# Mutating a nanobody against ribosomal silencing factor RsfS

The target is ribosomal silencing factor RsfS from Acidobacteriota.

Target sequence: MCILSHYSTIRSGAILSGADRNQPDTPLWLVAVRAAESKKATEIKVLDLTGVTSFTDCFVVCTGANARQIQAITEEIGLKLKEHGEFPISMEGYNQAEWVLVDYGDFLVHIFSPRSRAYYDLERLWRNARNVEIPAA

Starting nanobody, numbered sequentially rather than by an antibody scheme: QVQLVESGGGLVQVGGSLRLSCVVSGSISGIYNVGWYRQAPGKRREMVADINSGGIIKYAGSVKGRFTISRDNAKKTSYLQMNNVKPEDTGVYYCRLLIFIFYWGQGTQVTVSS

Co-folded model of the target and the binder:
């Protein structure tokens, strides 16, 4: 579900009149990853939570070097997902910019400072989650 | 459904002590990140103390040496022991739990009087 096979039909922003294009739409978690990359986020990882919990399908986790960059990453992810008709259910930590958590329902976005990334260590907390290979751009 | 209930707030004199509790209810298990935050009137909510999943503790500089965070995983309870309280410790204290997202309690008022 967090893997590219999540897209079996063309829905987000697609022109339905072009019926059979034989190409999957970009998964929304990957839209978030590409947005983070465009703002120079580092240590970008995707954890597949399917089979671990039903709360969400995956975490998108990344690091920004400082508060300004963390906020810029957050804003770019929001802009790109908005272009696909996706809006956050909730967002926490934007103003402090030590750890921004954005809930998109099917996936959660975590944007950490380096210190918060090391301290909270979500990968250890969720060690039963599988790492998702991020396709090359 | 996860719920957090803070208790133990109230009026305390300068230099006194108070113990706050945060009880987690709902279907959860294991070790979690737990934190205490506070908000004074007209100010932003700030971290007071935090325990990560590995048991490493952080304190705000303003409370270090006076406050102690702890947790009892068997009781699903976190504690904030506040010693030698000061007027600037006045505010609403919230517990925060991280599982998938942040869960916040409703807050408990602490008022430090002279």
């Amino acid at each position: 579900m967090c893997i590219l096979s999540h897209y079996s039909t063309i829905r987000s922003g697609a022109i339905l009149s072009g019926a059979d294009r034989n190409q999957p739409d970009t998964p929304l978690w990957l839209v978030a990853v590409r947005a983070a990359e465009s703002k120079k986020a580092t240590e970008i990882k995707v954890l597949d939570l399917t089979g671990v919990t039903s709360f969400t399908d995956c975490f998108v986790v990344c690091t920004g070097a400082n508060a300004r960059q963390i906020q810029a990453i957050t804003e770019e992810i929001g802009l790109k997902l908005k272009e696909h008709g996706e809006f956050p259910i909730s967002m926490e930590g934007y103003n402090q910019a030590e750890w921004v958590l954005v809930d998109y329902g099917d996936f959660l976005v975590h944007i950490f400072s380096p210190r918060s990334r090391a301290y909270y260590d979500l990968e250890r907390l969720w060690r039963n989650a599988r790492n998702v290979e991020i396709p090359a751009a | 459904q996860v719920q957090l209930v803070e208790s133990g707030g109230g009026l305390v004199q300068v230099g006194g002590s108070l113990r706050l509790s945060c009880v987690v209810s709902g279907s959860i298990s294991g070790i979690y990140n737990v934190g205490w935050y506070r908000q004074a009137p007209g100010k932003r909510r700030e971290m007071v103390a935090d325990i990560n999943s590995g048991g490493i503790i952080k304190y705000a500089g303003s409370v270090k040496g006076r406050f102690t965070i702890s947790r009892d995983n068997a009781k699903k309870t976190s504690y904030l022991q506040m010693n030698n309280v000061k007027p600037e410790d006045t505010g609403v204290y919230y517990c925060r739990l991280l599982i998938f997202i942040f869960y916040w309690g409703q807050g408990t008022q602490v008022t430090v009087s002279s």

Every structure and outcome here is a computed prediction, with no binding experiment behind it.

Trial 1. The starting nanobody is the first template, and it receives p.Ile51Val, p.Phe100Asn and p.Tyr103Phe. Its Phe100, in CDR3, rests against target Thr53, Phe55 and Trp126, while its Ile51 and Tyr103 only graze target Tyr119 and Phe55, respectively. The variant is a poorer predicted binder and is set aside. The model cannot place it reliably on the target. Trading a well-packed ring for a small polar amide is the likeliest cause, though none of the mutations is tested alone.

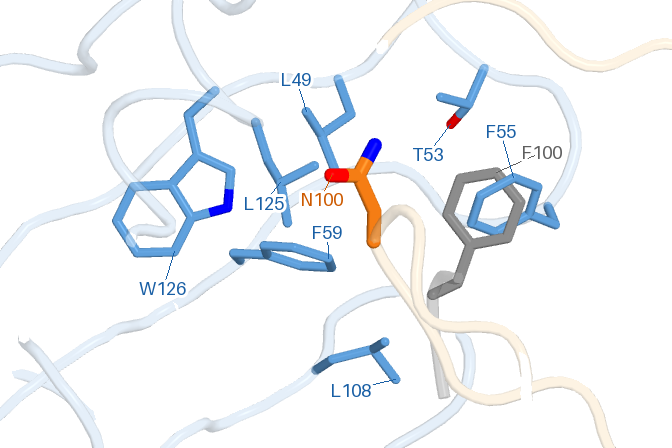
The site of p.Phe100Asn, with the old side chain gray, the new one orange, and target residues, including Thr53, Phe55 and Trp126, blue. Here and below, any dashes link polar atoms that lie close in one sampled model; a bond that most other predictions lack is treated as absent in the text.

Trial 2. Next come p.Lys58Leu in CDR2 and p.Leu98Phe and p.Phe100Tyr in CDR3. Binder Lys58 lies against target Tyr119, Leu98 against target Trp99, and Phe100 against target Thr53, Phe55 and Trp126. This combination comes out far ahead in the prediction and becomes the template. The new Phe98 reaches target Phe59, Trp99, Leu101 and His110 on the strands, plus helical Leu122 and Leu125. Binder Tyr100 keeps the old ring's neighbours and adds a hydrogen bond to target Thr53, while Leu58 stays on target Tyr119. Filling a largely hydrophobic pocket at position 98 is an appealing explanation, but the credit belongs to the set.

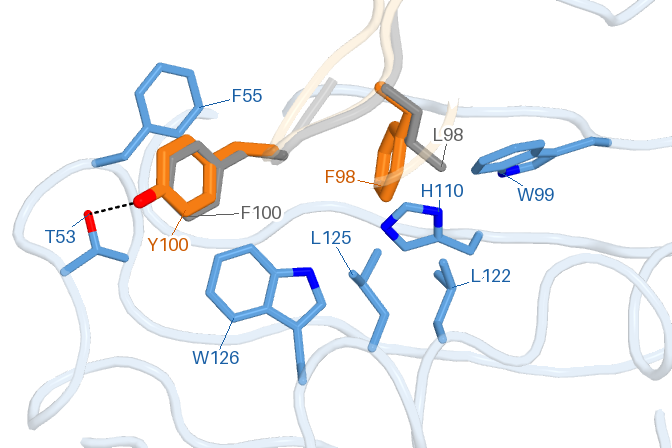
The mutations p.Phe100Tyr and p.Leu98Phe among target residues including Thr53, Phe55, Trp99, His110 and Trp126.

Trial 3. This trial combines p.Asp50Val, p.Phe98Ile and p.Tyr100Leu. Binder Asp50, in CDR2, hydrogen-bonds to target Tyr119 and Tyr120, Phe98 occupies the pocket by target Trp99, and Tyr100 meets target Thr53, Phe55 and Trp126. The mutations are predicted to impair binding severely, so the template stays. No dependable complex emerges. Aliphatic side chains can supply neither the same hydrogen bonds nor the broad faces of the rings, and either loss could matter.

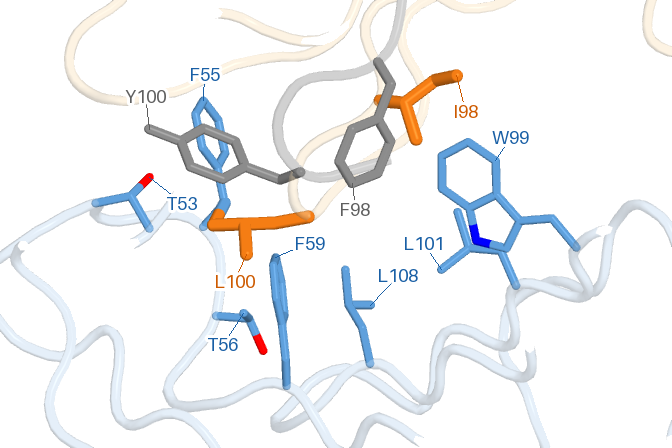
The mutations p.Tyr100Leu and p.Phe98Ile near target Thr53, Phe55, Phe59, Trp99 and Leu101.

Trial 4. The mutations are p.Gly54Lys, p.Phe102Ile and p.Tyr103Phe. In CDR3, Phe102 covers target strand residues Glu92, Trp99 and Leu101, whereas binder Gly54 and Tyr103 just brush target Arg124 and Phe55. The variant comes out behind in the prediction and is dropped. Its Lys54 gains a salt bridge to target Asp121, and its Phe103 settles against target Phe55. However, Ile102 no longer reaches target Glu92, and binder Asp50 lets go of target Tyr120. An exposed salt bridge often earns little in water, and may not make up for those losses.

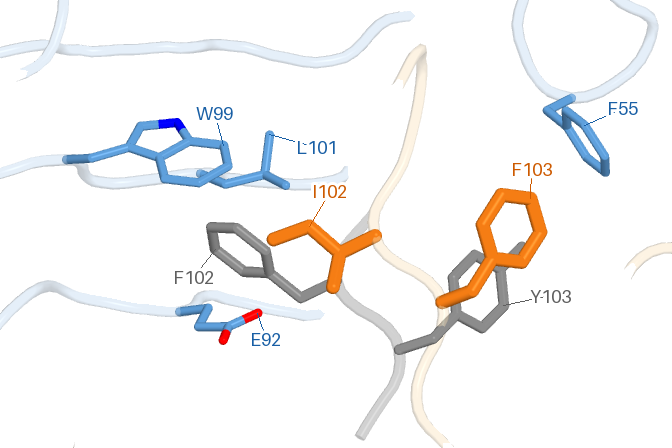
The mutations p.Phe102Ile and p.Tyr103Phe with target Phe55, Glu92, Trp99 and Leu101.

Trial 5. A single mutation, p.Arg96Met, replaces a CDR3 arginine that hydrogen-bonds to target Tyr120. By the model, the result is much less likely to bind, and Arg96 is retained. Methionine hardly reaches that tyrosine, and binder Tyr100 loses its hydrogen bond to target Thr53, although some new contacts form elsewhere. Arginine's length or charge may help organize this region; the lost bonds need not be the whole explanation.

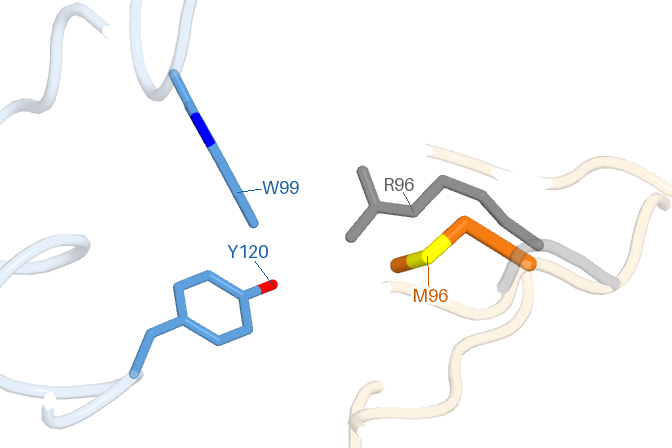
The mutation p.Arg96Met beside target Trp99 and Tyr120.

Trial 6. With p.Phe102Tyr, a hydroxyl is added to the binder ring that lies over target Glu92, Trp99 and Leu101. This is expected to hurt a great deal and is not kept. The tyrosine has the same neighbours, but among other shifts, binder Asp50 loses target Tyr120 and binder Phe98 loses target Leu122, as in trial 4. Perhaps the hydroxyl is awkward to bury and nudges the whole nanobody out of position.

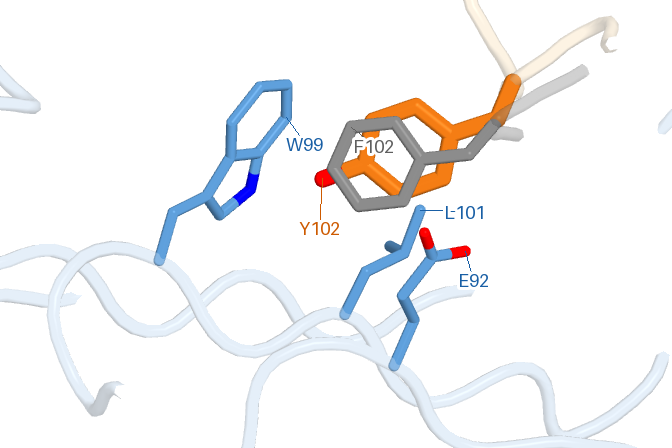
The mutation p.Phe102Tyr against target Glu92, Trp99 and Leu101.

Trial 7. In CDR1, p.Asn33Ile changes a residue that leans on target Tyr120. The variant is a better predicted binder and takes over as the template. Its Ile33 touches both Tyr120 and Leu125 of the target, and its Leu58 gains a backbone hydrogen bond to target Tyr119. Meanwhile, a hydrogen bond from binder Asp50 to Tyr119 disappears, as does the one from binder Arg96 to Tyr120. A branched hydrocarbon probably suits this aromatic and aliphatic patch well enough to outweigh them.

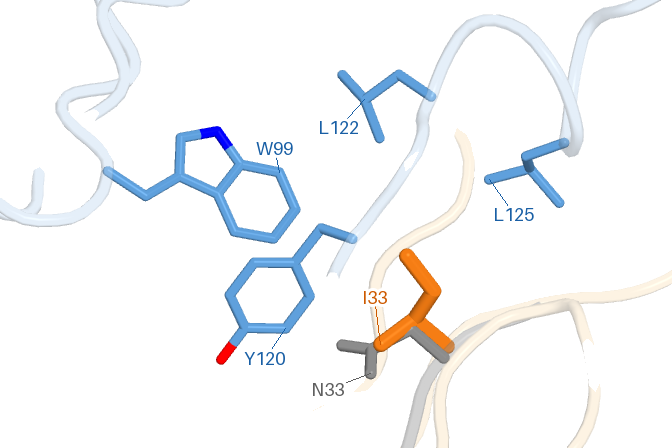
The mutation p.Asn33Ile with target Trp99, Tyr120, Leu122 and Leu125.

Trial 8. The mutation p.Ile56Leu moves the branch point of a CDR2 residue that contacts target Tyr119 and makes a backbone hydrogen bond to it. Predicted binding is essentially unchanged, and the template keeps Ile56. Leucine preserves both interactions, which suggests that the exact side-chain shape matters little here.

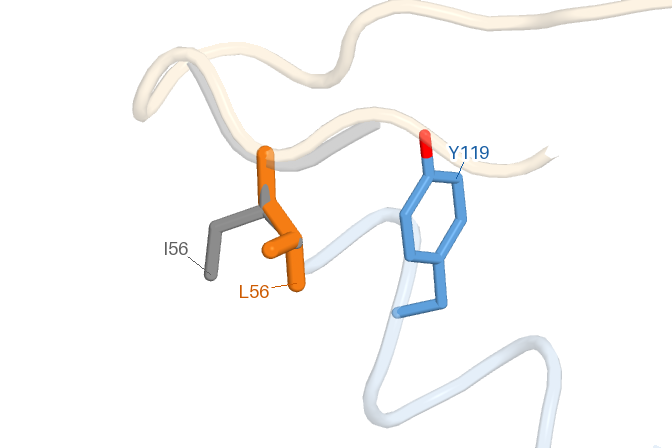
The mutation p.Ile56Leu next to target Tyr119.

Trial 9. CDR2 receives p.Asn52Pro, p.Ser53Tyr and p.Ile57Leu. Binder Asn52 is hydrogen-bonded to target Tyr119 through both backbone and side chain, Ser53 touches target Leu125, and Ile57 skims Tyr119. The prediction puts this variant far behind, and it is discarded. Its Pro52 remains against the tyrosine without the hydrogen bonds, and its Tyr53 reaches target Arg124 as well as Leu125. Binder Ile99 also loses its backbone bond to target Trp126. Proline, which cannot donate a hydrogen bond, is a reasonable suspect, though the bulkier residue at 53 could contribute.

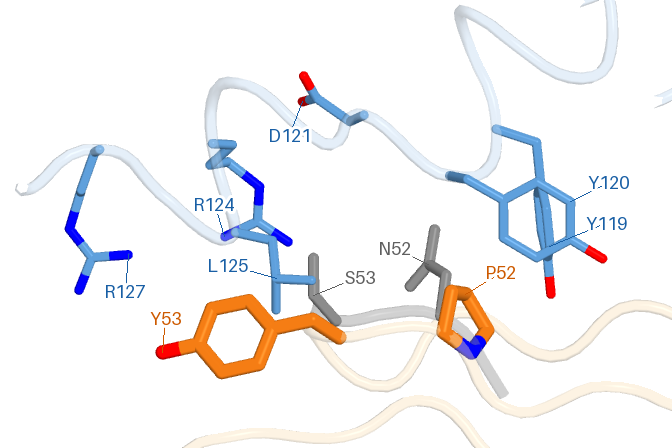
The mutations p.Ser53Tyr and p.Asn52Pro near target Tyr119, Tyr120, Arg124 and Leu125.

Trial 10. Here p.Ile56Val and p.Ile57Pro in CDR2 join p.Ile101Thr in CDR3. Binder Ile56 sits against target Tyr119, which Ile57 scarcely reaches, and Ile101 contacts target Phe55 and Leu108. Together they are predicted to improve binding, giving a new template. Val56 keeps the packing and backbone bond to target Tyr119, Pro57 stays marginal, and Thr101 retains only target Phe55. Binder Phe98 loses touch with target Leu101. The contacts do not explain the gain, although proline might stiffen CDR2 in a useful shape.

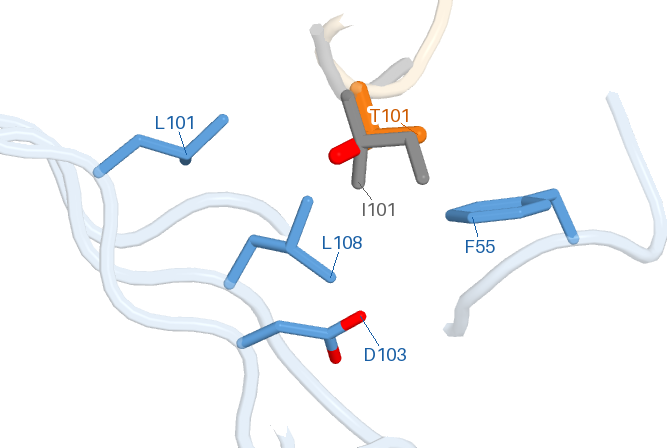
The mutation p.Ile101Thr with target Phe55, Leu101, Asp103 and Leu108.

Trial 11. The next set is p.Ile31Trp, p.Tyr32Phe and p.Asp50Phe. In CDR1, Ile31 rests on target Leu125 and Tyr32 only brushes it, while binder Asp50 has hydrogen bonds to target Tyr119 and Tyr120. The result is a much poorer predicted binder and goes no further. The model finds no convincing arrangement for the pair. A bulky ring at 50 may disrupt the polar contacts with the tyrosines, but crowding by the tryptophan is also possible.

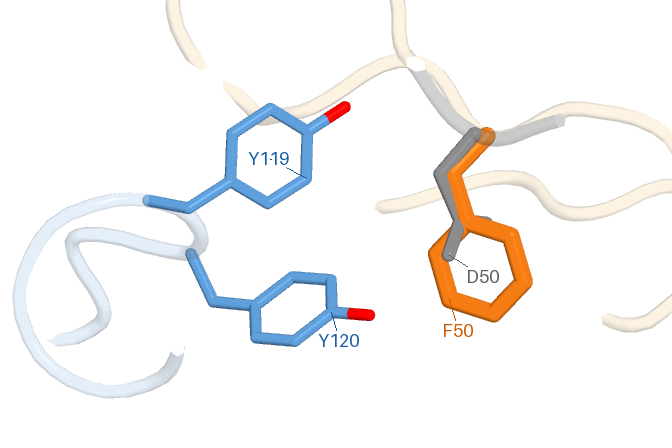
The mutation p.Asp50Phe beside target Tyr119 and Tyr120.

Trial 12. CDR3 takes p.Phe98Trp, p.Phe102Leu and p.Tyr103Met. Binder Phe98 sits between the target's strands and its Leu122 and Leu125, Phe102 covers target Glu92, Trp99 and Leu101, and Tyr103 grazes target Phe55. These mutations are expected to hurt badly, and the template stands. Trp98 makes broad contact, now including target Leu108 and Trp126, and Met103 meets target Phe55, but Leu102 holds only target Leu101. Binder Asn52 also loses its bond to the backbone of target Tyr119. An oversized ring at 98, reduced coverage at 102, or both may unseat the nanobody.

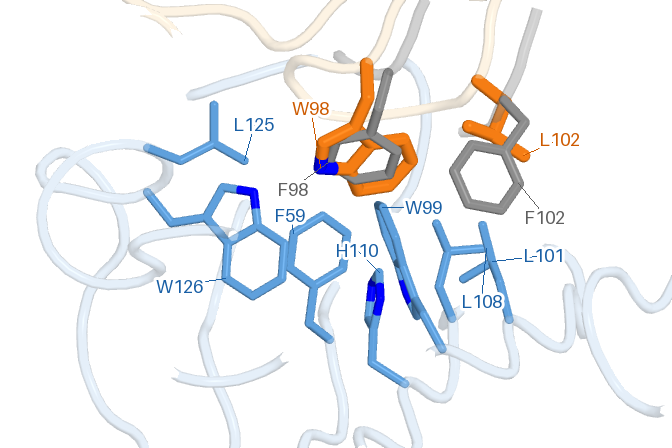
The mutations p.Phe98Trp and p.Phe102Leu among target residues including Phe59, Trp99, Leu101, Leu108 and Trp126.

Trial 13. The lone mutation p.Ile99Phe alters a CDR3 residue that lies against target Trp126 and forms a backbone hydrogen bond to it. The model rates the variant less likely to bind, so Ile99 remains. Phenylalanine loses both interactions and makes only glancing contact with target Phe55, while binder Leu58 loses its backbone bond to target Tyr119. The ring probably fits poorly here, showing how a side-chain swap can cost a backbone interaction.

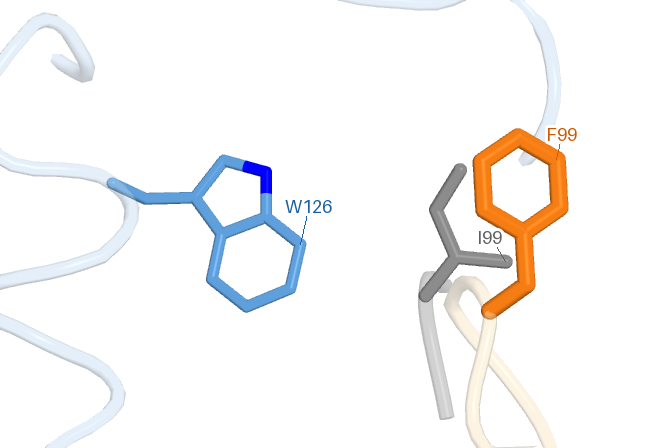
The mutation p.Ile99Phe next to target Trp126.

Trial 14. With p.Asp50Lys, the charge is reversed at the CDR2 position that touches and hydrogen-bonds to target Tyr119 and Tyr120. This is predicted to impair binding sharply and is rejected. No trustworthy bound structure results. Since the mutation stands alone, it suggests that the site favors a short hydrogen-bond acceptor, consistent with the sets containing valine or phenylalanine there.

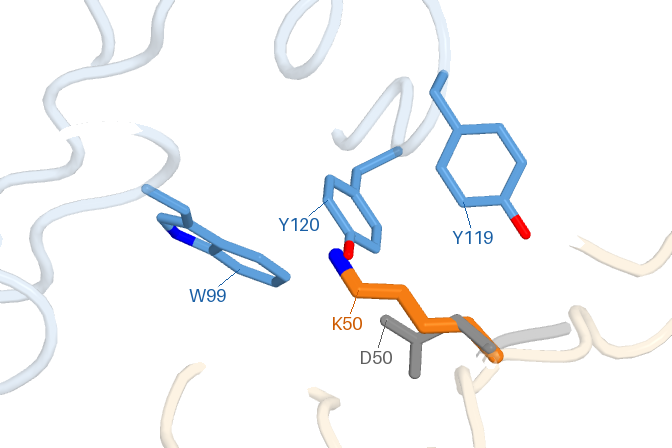
The p.Asp50Lys variant laid onto the template's pose, with target Trp99, Tyr119 and Tyr120.

Trial 15. This trial brings together p.Arg96Leu, p.Ile99Trp and p.Phe102Tyr. Binder Arg96 now only skims target Trp99 and Tyr120, Ile99 holds target Trp126, and Phe102 spans target Glu92, Trp99 and Leu101. The variant falls far behind in the prediction and is not carried forward. Its placement is too uncertain to read contacts from. Each position has already proved sensitive alone, so several penalties may be adding up.

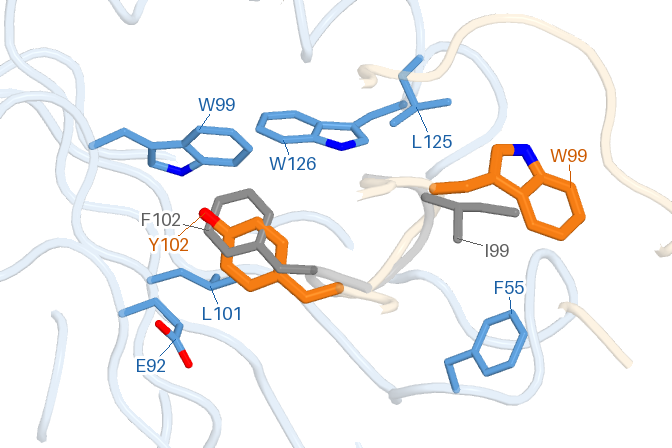
The mutations p.Phe102Tyr and p.Ile99Trp near target Glu92, Trp99, Leu101 and Trp126.

Trial 16. In CDR2, p.Asn52Ile swaps the asparagine hydrogen-bonded to target Tyr119 for a hydrophobic residue of similar size. It makes a far poorer predicted binder, and Asn52 stays. Isoleucine still touches the tyrosine but forms no hydrogen bonds to it, and binder Ser53 and Phe98 both lose target Leu125. Together with the proline in trial 9, this suggests that packing alone is insufficient at 52.

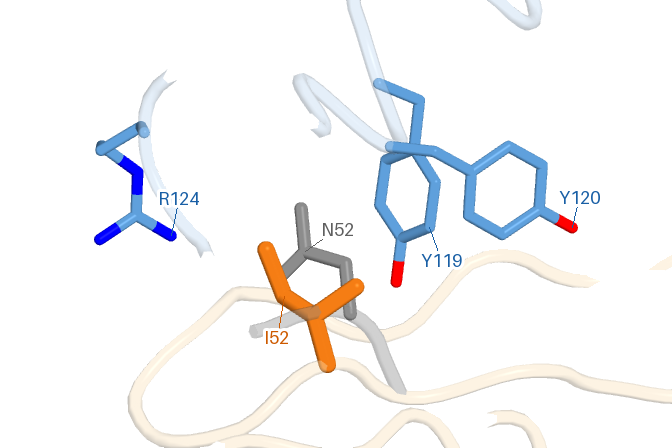
The mutation p.Asn52Ile with target Tyr119, Tyr120 and Arg124.

Trial 17. The mutation p.Ile31Ser puts a small polar residue where CDR1 rests on target Leu125. The prediction comes out about level, leaving the template as it is. Serine hardly reaches the leucine, so that contact appears to contribute little.

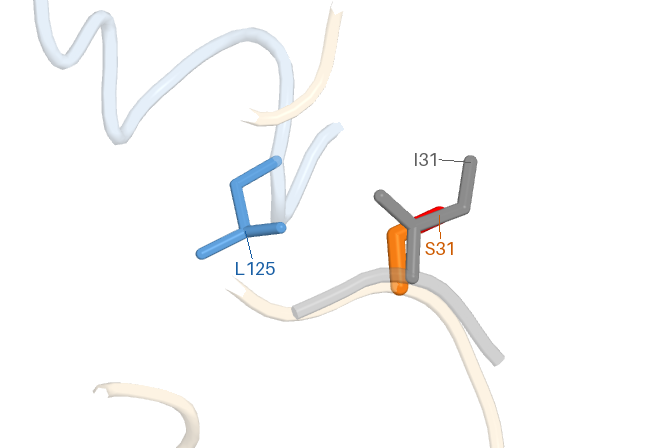
The mutation p.Ile31Ser beside target Leu125.

Trial 18. Now p.Ile31Ser is combined with p.Ser53Pro and p.Tyr100Phe. Binder Ile31 and Ser53 both touch target Leu125, and Tyr100 lies against target Thr53, Phe55 and Trp126. By the model, the variant is about as likely to bind as the template, which is retained. Ser31 makes only faint contact, Pro53 keeps target Leu125, and Phe100 adds target Val52 and Phe59 to the tyrosine's partners. Some contacts lapse, including the bond from binder Asn52 to the backbone of target Tyr119. The ring at 100 seems to matter more than its hydroxyl, though gains and losses could be cancelling.

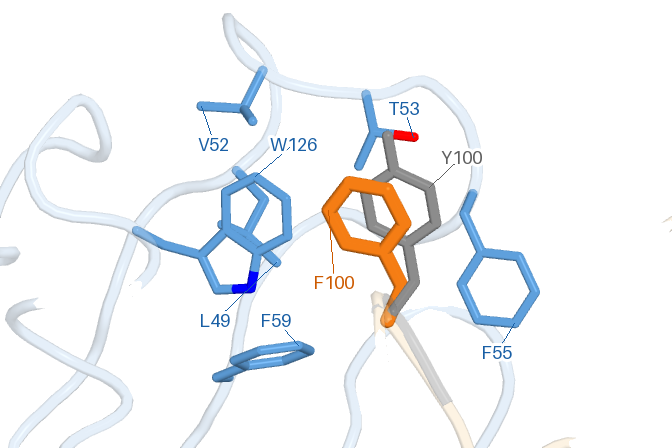
The mutation p.Tyr100Phe among target Leu49, Val52, Thr53, Phe55, Phe59 and Trp126.

The best design overall is the template from trial 10: QVQLVESGGGLVQVGGSLRLSCVVSGSISGIYIVGWYRQAPGKRREMVADINSGGVPLYAGSVKGRFTISRDNAKKTSYLQMNNVKPEDTGVYYCRLFIYTFYWGQGTQVTVSS

It carries p.Asn33Ile, p.Ile56Val, p.Ile57Pro, p.Lys58Leu, p.Leu98Phe, p.Phe100Tyr and p.Ile101Thr. It is a far better predicted binder than the starting nanobody, and its interface is modelled with confidence.

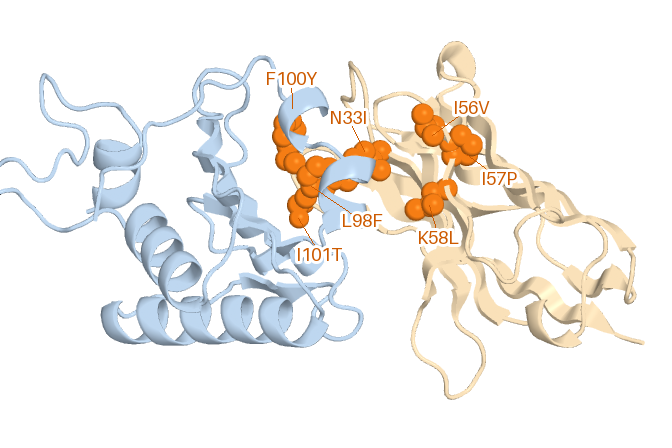
The whole final complex, with the target pale blue, the binder pale orange, and side chains that differ from the start as orange spheres.

Against RsfS, the predictions favor a CDR3 with closely fitted aromatic rings. Binder Phe98 fills the pocket bounded by target Phe59, Trp99, His110, Leu122 and Leu125. Tyrosine or phenylalanine at 100 meets target Thr53, Phe55 and Trp126, and Phe102 covers target Glu92, Trp99 and Leu101. Alongside these, the model prefers arginine at 96 and isoleucine at 99, whose backbone bonds to target Trp126. Framework Trp104 hydrogen-bonds to target Glu92, though its importance is untested.

Around the target's helical Tyr119 and Tyr120, the predictions favor short polar side chains, binder Asp50 and Asn52, flanked by aliphatic ones: isoleucine at 33, leucine at 58 and a branched residue at 56. Binder positions 31 and 56 tolerate some variation. The changes to avoid, by the model, are hydrophobic replacements at 50, 52 or 96, a positive charge at 50, an aromatic ring at 99 and a hydroxyl on the ring at 102. Tryptophan at 98 and non-aromatic residues at 98, 100 or 102 also look unfavorable, although that evidence comes only from combined mutations.